# Mutating a nanobody against a SiaC family protein

The target was a SiaC family regulatory phosphoprotein domain-containing protein from unclassified Bacteroidota.

Target sequence, possibly a single domain: MKPLIIEPTFDTPEIVLDKQKGHFSFSGRSMPENPKEFFNPIIEWIDSYMKNPLNETHVIFKLEYFNTVSSRRIMEILEQFSELLNSGNKIKIDWYYEENDLDMKKAGEEFSIIVGIPIETLIVN

Starting nanobody, numbered sequentially rather than by an antibody scheme: QVQLQESGGGLVQAGGSLRLSCAASGSDISSNAAGWYRQAPGKQREFVAISSETLIYYAGSVKGRFTISRDNAKNTVYLQMNSLEPEDTAVYYCNVKVSSELYWGQGTQVTVSA

Structure prediction before any mutation:
Amino acid sequence: MKPLIIEPTFDTPEIVLDKQKGHFSFSGRSMPENPKEFFNPIIEWIDSYMKNPLNETHVIFKLEYFNTVSSRRIMEILEQFSELLNSGNKIKIDWYYEENDLDMKKAGEEFSIIVGIPIETLIVN
Amino acid sequence: QVQLQESGGGLVQAGGSLRLSCAASGSDISSNAAGWYRQAPGKQREFVAISSETLIYYAGSVKGRFTISRDNAKNTVYLQMNSLEPEDTAVYYCNVKVSSELYWGQGTQVTVSA
């Protein structure tokens, strides 16, 4: 399965989805001008990954900012990964926030409830 | 070490109402995200509602009929369910996010008869 690697821009996050290395990360700022064009390849990649996932999947979110449209897409991505629990695979989700960004911390906690999976909220350092 | 206990379930006719309660002990949950889920027989559990300091949000299937609320003095989260339909029949669970853990109650059965 080919990795999906998207370089960051000012308005779009870095994406690394690599099954062979077991590396799954989303970092930076997310306010894409065309959210559907940006997120559809990511969602499609994850759909393919779910057909033959690793026994353990560790996903890292290190987002500095995301707008409302991105919030919905992030929730979709988390819902996709949550299906690993239904198949007996392990999932670990780390949600990083800056110490002074309590809104980012709360967003991770809210996603955990909405999606119904444990999300560990961690201070960036 | 949060413990959650749901109550208020039961049998009700379609169009009726029930109020579920989720009482928390072991920690004050006033500032924590809390939610409701349900699971019908043979189906996956389904998100119903969330309440946090900044957000109240509902699943589309219950929006306008269900209301999540809190009484922080009683450390309790509620789900007011109006205009109940047979499709709402399920075991209802509350959950609370405390640190990295999700805590779940044991559930309360809601049965809506035609």
């Amino acid at each position: 399965m080919k990795p999906l690697i998207i370089e960051p821009t000012f308005d779009t996050p870095e994406i690394v989805l690599d099954k062979q290395k077991g590396h799954f990360s989303f970092s930076g700022r997310s306010m894409p001008e065309n959210p559907k064009e940006f997120f559809n390849p990511i969602i499609e990649w994850i759909d393919s990954y779910m057909k033959n996932p690793l026994n353990e999947t560790h996903v890292i979110f290190k987002l500095e900012y995301f707008n409302t449209v991105s919030s919905r897409r992030i929730m979709e991505i988390l819902e996709q990964f949550s299906e690993l629990l239904n198949s007996g695979n392990k999932i670990k989700i780390d949600w990083y926030y800056e110490e002074n960004d309590l809104d980012m911390k709360k967003a991770g906690e809210e996603f955990s409830i909405i999606v119904g999976i444990p999300i560990e909220t961690l201070i960036v350092n | 070490q949060v413990q959650l206990q749901e109550s208020g379930g039961g049998l009700v006719q379609a169009g009726g109402s029930l109020r579920l309660s989720c009482a928390a002990s072991g920690s004050d949950i006033s500032s924590n995200a809390a939610g409701w889920y349900r699971q019908a027989p043979g189906k996956q559990r389904e998100f119903v509602a969330i309440s946090s300091e900044t957000l109240i949000y509902y699943a589309g299937s219950v929006k306008g009929r269900f209301t999540i609320s809190r009484d922080n003095a009683k450390n309790t989260v509620y789900l007011q369910m109006n205009s109940l339909e047979p499709e709402d029949t399920a075991v209802y669970y509350c959950n609370v996010k405390v640190s990295s853990e999700l805590y779940w109650g044991q559930g309360t059965q809601v049965t809506v008869s035609a």

All structures, and all judgments of whether binding rose, fell or held, were computed rather than measured.

## Design 1: S99Y and S100Y

The S99Y/S100Y variant was predicted to bind worse than the starting nanobody, which remained the incumbent. Two small CDR3 serines became bulky aromatics, but neither molecule could be placed reliably on the target, so contacts could not explain the decline.

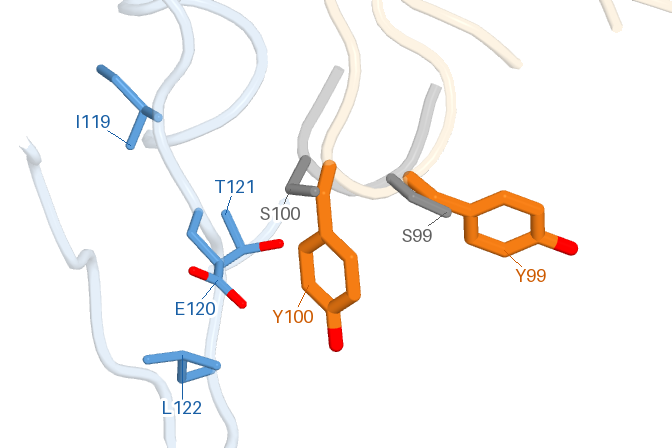
S99Y and S100Y, with old side chains in gray, new ones in orange, and target I119, E120, T121 and L122 in blue. These views use one predicted model apiece and draw its polar contacts as dashes; the text goes by what most predictions agree on, which may be fewer bonds.

## Design 2: A33S

Predicted affinity after A33S was reduced. The mutation added a hydroxyl to CDR1, but the binding mode stayed uncertain and offered no explanation.

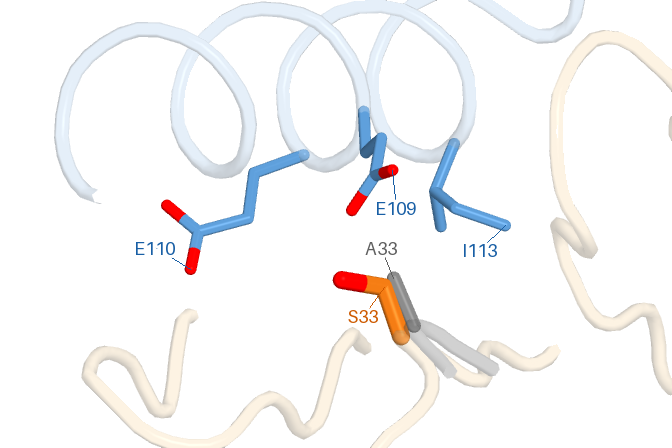
A33S with target E109, E110 and I113.

## Design 3: I50W and K97W

Together, I50W and K97W were computed to be unfavorable. Large indole rings in CDR2 and CDR3 produced no dependable interface to interpret, and the starting sequence stayed.

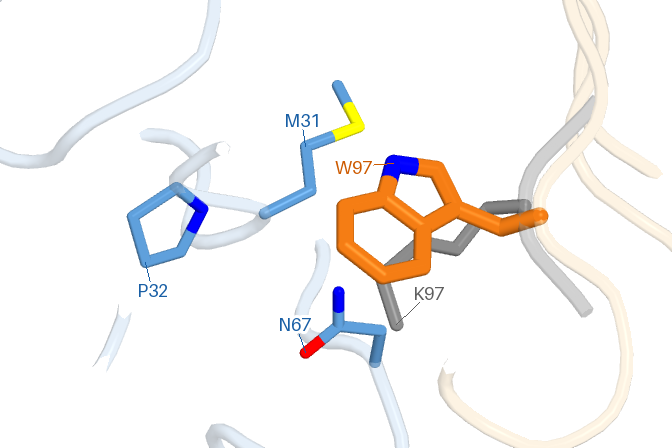
K97W with target M31, P32 and N67, the old binder overlaid on the new pose.

## Design 4: I50L and S100A

The I50L/S100A variant was predicted to bind better and became the incumbent. A well-defined interface emerged: L50 in CDR2 lay against E110, I113 and I114 on a target helix, while A100 in CDR3 met E120 on a target strand. Leucine plausibly suited the exposed isoleucines, although this comparison could not divide the credit between the mutations.

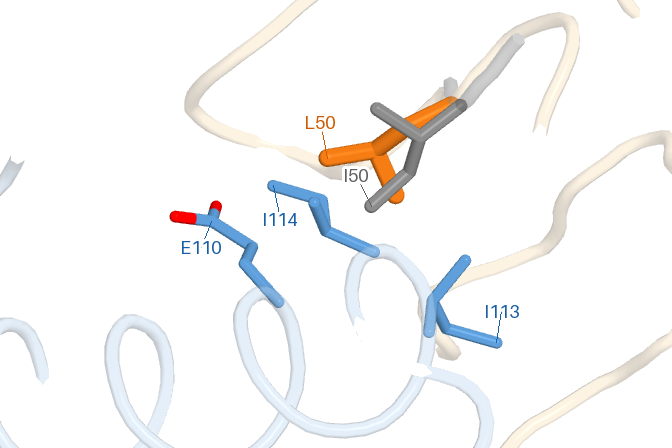
I50L with target E110, I113 and I114.

## Design 5: K97R and S99E

After K97R and S99E, modelled affinity was greatly improved, and both CDR3 mutations were carried forward. K97 had contacted target E109, S112, I113 and I119 and hydrogen-bonded to the I119 backbone. R97 kept that bond and the packing against E109 and I113, adding a salt bridge to E109 and a hydrogen bond to target T121.

S99 had only grazed target I119, and E99 had no consistent partner. Arginine's broad, hydrogen-donating tip offered the more visible explanation, but its effect was not isolated.

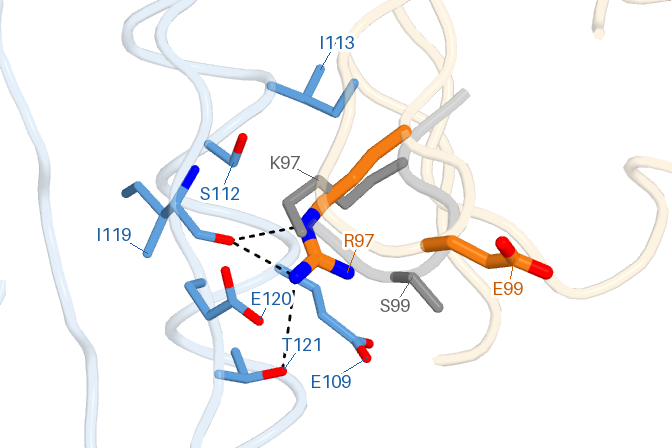
K97R and S99E with target E109, S112, I113, I119, E120 and T121.

## Design 6: R97Y and L102H

R97Y with L102H was predicted to be strongly unfavorable and was dropped. In the incumbent's CDR3, R97 had formed its salt bridge and hydrogen bonds, while L102 had covered G116, I117 and P118 in a target loop. The variant had no reliable placement. Either removing the charge or bringing polar histidine to that nonpolar loop could have been responsible.

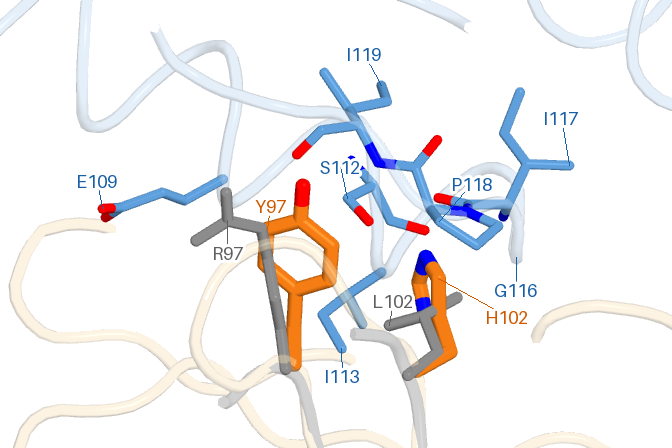
R97Y and L102H overlaid on the earlier pose, with target E109, S112, I113 and G116 through I119.

## Design 7: A34I and L50N

The A34I/L50N variant was expected to bind far worse than the incumbent. A34 in CDR1 had only brushed target I113, whereas L50 had rested on target E110, I113 and I114. Afterward, no clear binding mode remained. Asparagine's amide may have matched the hydrophobic patch poorly, or the larger I34 may have caused crowding.

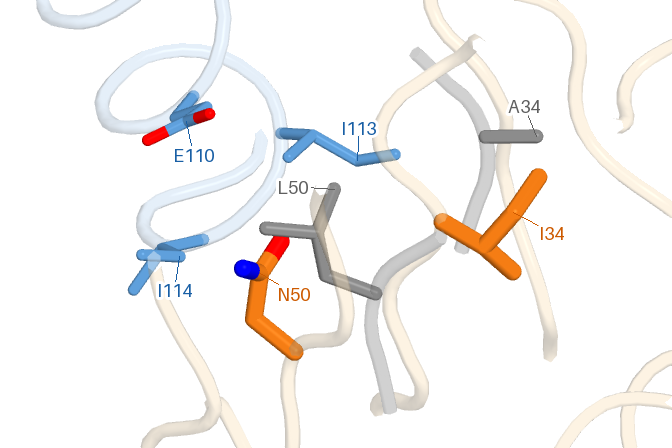
A34I and L50N with target E110, I113 and I114.

## Design 8: G35V and S52H

Computed affinity after G35V and S52H was sharply reduced, and the complex became uncertain. G35 in CDR1 had just reached target I113, and S52 in CDR2 had nestled against target E110 with a hydrogen bond. Both replacements were larger, so crowding or loss of the serine's bond could have contributed.

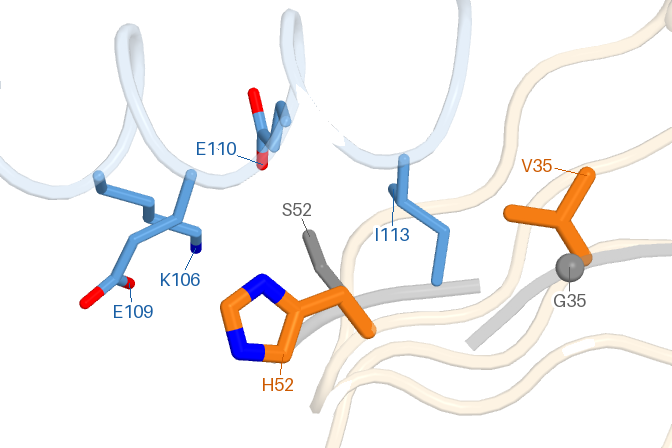
G35V and S52H with target K106, E109, E110 and I113.

## Design 9: A100S

A100S had essentially no predicted effect, and the incumbent stayed. Serine sat against target E120 as alanine had, suggesting that this CDR3 site neither needed nor excluded a hydroxyl.

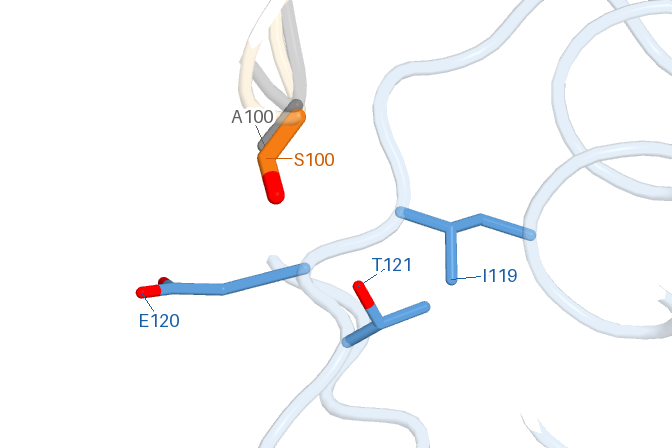
A100S with target I119, E120 and T121.

## Design 10: A33D

The A33D variant was predicted to bind much worse. A33 had lightly touched target E109 and I113. Aspartate packed against I113 and formed a salt bridge with target K106, but it also brought a negative charge close to E109. Meanwhile, binder R97 lost its hydrogen bond to target T121. Repulsion and the lost bond apparently outweighed the new salt bridge: an added charge encounters all its neighbors.

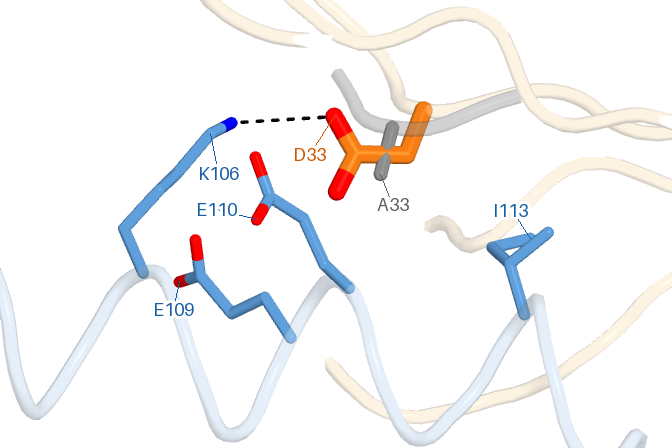
A33D with target K106, E109, E110 and I113.

## Design 11: G35I and Y57W

Following G35I and Y57W, expected affinity fell steeply. G35 had skimmed target I113, and Y57 in CDR2 had leaned on target I114, but the variant could not be positioned with confidence. Either enlarged residue might have exceeded the available space.

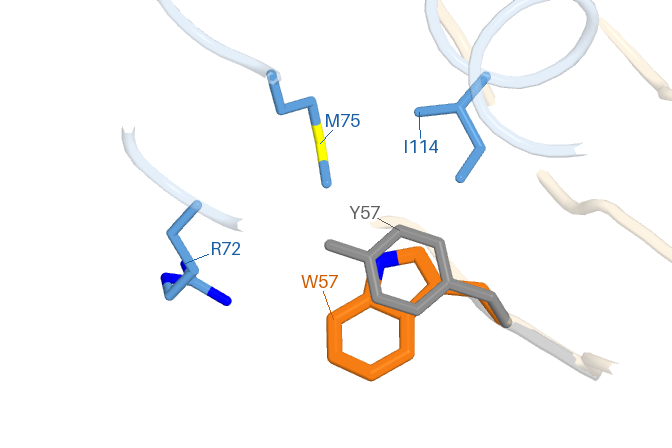
Y57W overlaid on the earlier pose, with target R72, M75 and I114.

## Design 12: L50P

L50P was computed to be roughly neutral and was not retained. Proline gave up leucine's contacts with target E110, I113 and I114. Binder S52 also lost its bond and packing with E110, and binder T54 left target K106.

In exchange, binder A33 settled against target E109, and binder I56 against target A107 and F111. These gains may have offset the losses, so similar outcomes need not mean identical interfaces.

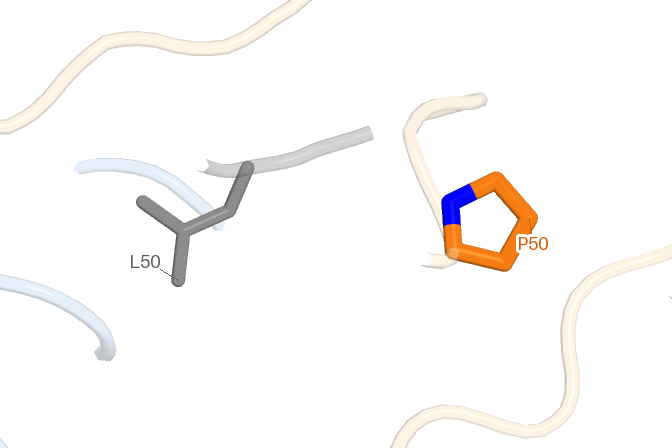
L50P, with the old binder overlaid on the new pose and no target residue near enough to draw.

## Design 13: A34I and L55H

The A34I/L55H variant was predicted to bind about equally well, leaving the incumbent in place. I34 made only marginal contact with target I113, like alanine. H55 in CDR2 preserved leucine's packing against target E110 and added a hydrogen bond to it, without a net gain for the pair. Tolerance of A34I here pointed to L50N as the likelier problem in design 7.

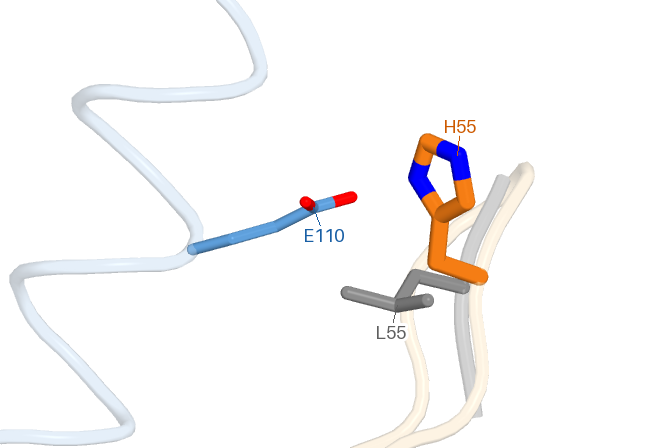
L55H with target E110.

## Design 14: G35S and E53D

Modelled affinity after G35S and E53D was greatly reduced, with no trustworthy binding mode. G35 and CDR2 residue E53 had made only faint contact with target I113 and K106, respectively, which explained little. Another loss involving G35 suggested that even serine was too large there, or that glycine's backbone flexibility mattered, although E53D could not be excluded.

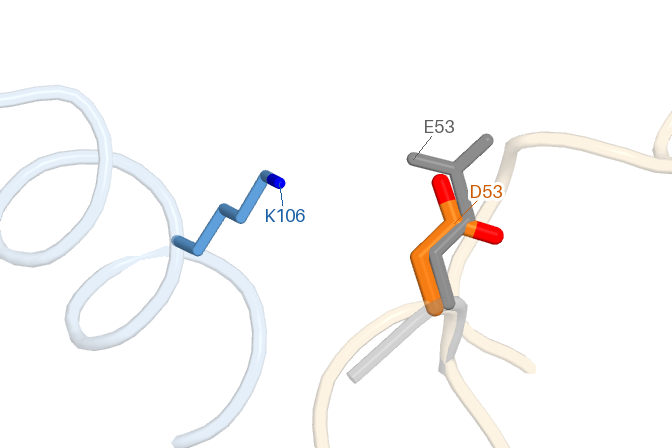
E53D overlaid on the earlier pose, with target K106.

## Design 15: A100F

A100F had little effect on predicted binding and was not kept. Phenylalanine extended the contact from target E120 to T121, and binder Y57 gained contact with target M75. With alanine, serine and phenylalanine faring alike, this polar stretch of strand seemed to offer little reward for extra hydrophobic surface.

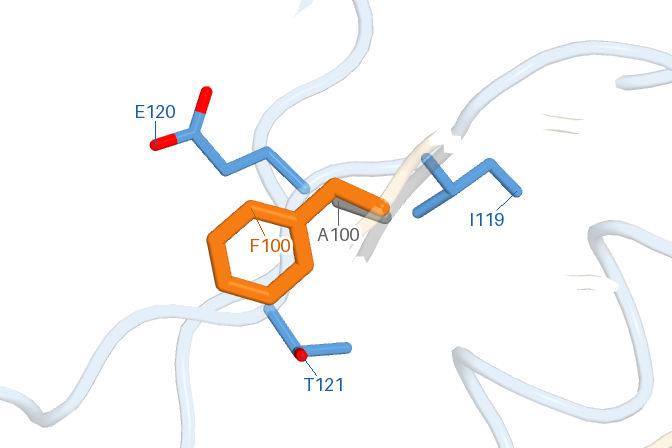
A100F with target I119, E120 and T121.

## Design 16: G35L and L50Y

The G35L/L50Y variant was computed to bind far worse and lacked a well-defined interface. Both original residues had faced target I113, with L50 also touching target E110 and I114. Enlarging both may have kept the helix from seating, but their separate effects were unknown.

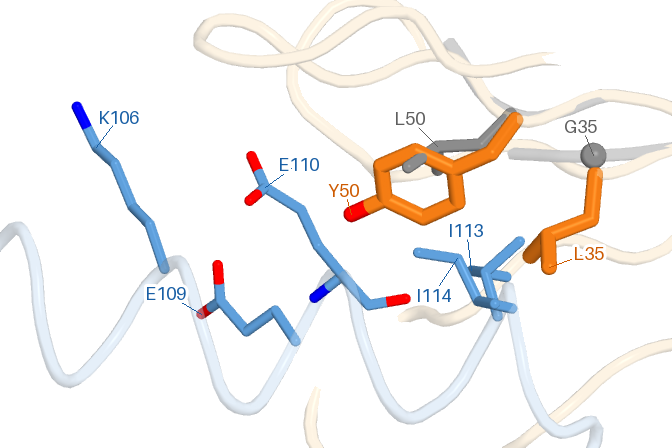
G35L and L50Y overlaid on the earlier pose, with target K106, E109, E110, I113 and I114.

## Design 17: L50I

Predicted affinity after the reversion L50I was reduced, so leucine stayed. Isoleucine contacted the same target residues, E110, I113 and I114, but binder Y57 lost its contact with I114. Branching closer to the backbone may have disturbed the neighboring packing. This supported a contribution from I50L in design 4.

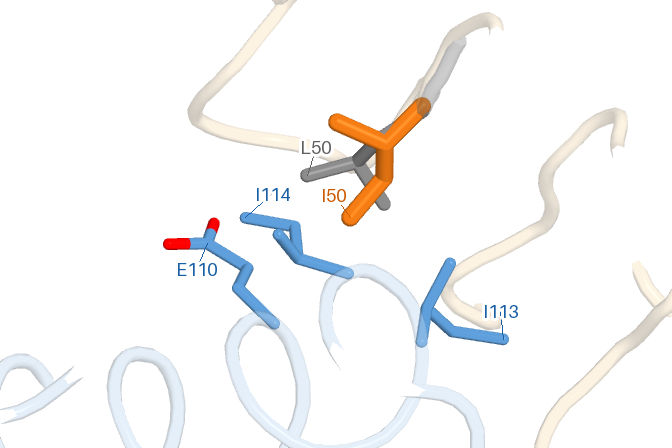
L50I with target E110, I113 and I114.

## Design 18: R97Y

R97Y alone was predicted to be favorable, and the variant became the incumbent. Tyrosine surrendered the salt bridge to target E109 and the hydrogen bond to target T121. It kept the bond to the target's I119 backbone and the packing against E109 and I113, and also reached S112. Binder Y57 gained contact with target M75, and binder L102 with target S112.

Broader packing apparently more than repaid the lost polar interactions. The result also implicated L102H in the large decline of design 6.

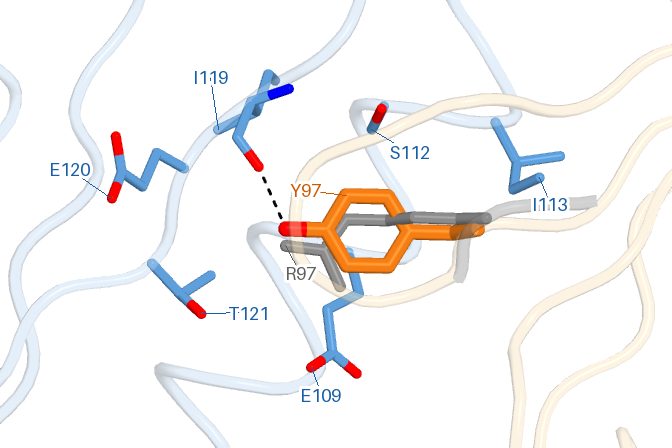
R97Y with target E109, S112, I113, I119, E120 and T121.

## Design 19: A34P and Y97I

The A34P/Y97I variant was expected to bind much worse, and it adopted a different pose. P34 lost alanine's slight contact with target I113. I97 lay against target E110 and I113, without tyrosine's E109 and S112 contacts or its bond to the I119 backbone. Isoleucine's shorter reach and lack of a hydroxyl could have mattered, as could proline's constraint on CDR1.

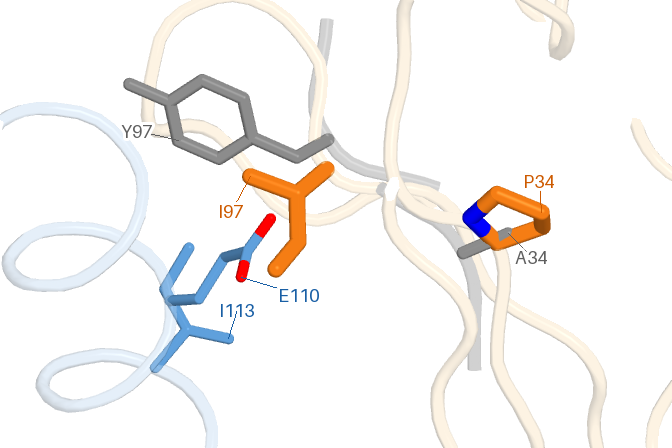
A34P and Y97I with target E110 and I113, the old binder overlaid on the new pose.

## The final nanobody and the target's preferences

Design 18 was the best overall, with predicted binding far better than that of the starting nanobody. It carried I50L, K97Y, S99E and S100A.

Final sequence: QVQLQESGGGLVQAGGSLRLSCAASGSDISSNAAGWYRQAPGKQREFVALSSETLIYYAGSVKGRFTISRDNAKNTVYLQMNSLEPEDTAVYYCNVYVEAELYWGQGTQVTVSA

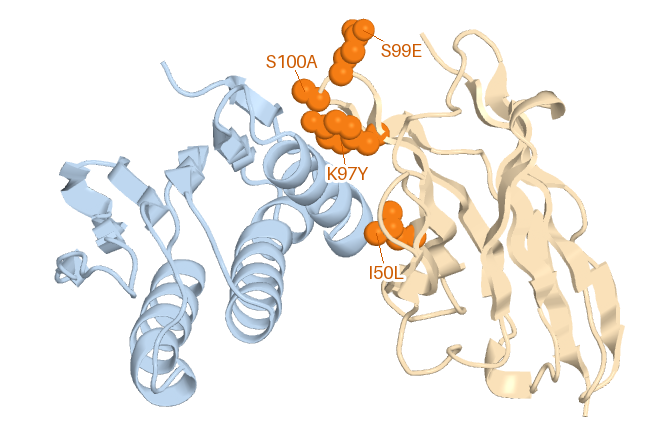
The final complex, with the target in pale blue, the binder in pale orange and side chains that differ from the start as orange spheres.

The predictions favored a binder that covered the target helix around I113 and I114 and the loop following it. At binder position 97, they preferred a long side chain able to pack against the helix and hydrogen-bond to the target's I119 backbone, with tyrosine ahead of arginine. Nonpolar leucine suited position 102, against the loop. At position 50, leucine surpassed isoleucine, although proline was tolerated with rearranged contacts.

Unchanged residues completed the modelled interface. Binder aromatics F47 and Y57 covered target I114, and framework Y37 hydrogen-bonded to the target backbone at I113, I114 and G116. In CDR2, the small hydroxyl-bearing S52 and T54 bonded to target E110, L55 rested against it, and acidic E53 paired with target K106. Binder position 100 accepted both small and large side chains.

The predictions argued against aspartate at binder position 33, beside target E109, against histidine at 102, and probably against asparagine at 50. They also favored keeping G35: every replacement accompanied a large predicted loss, though none was tested alone.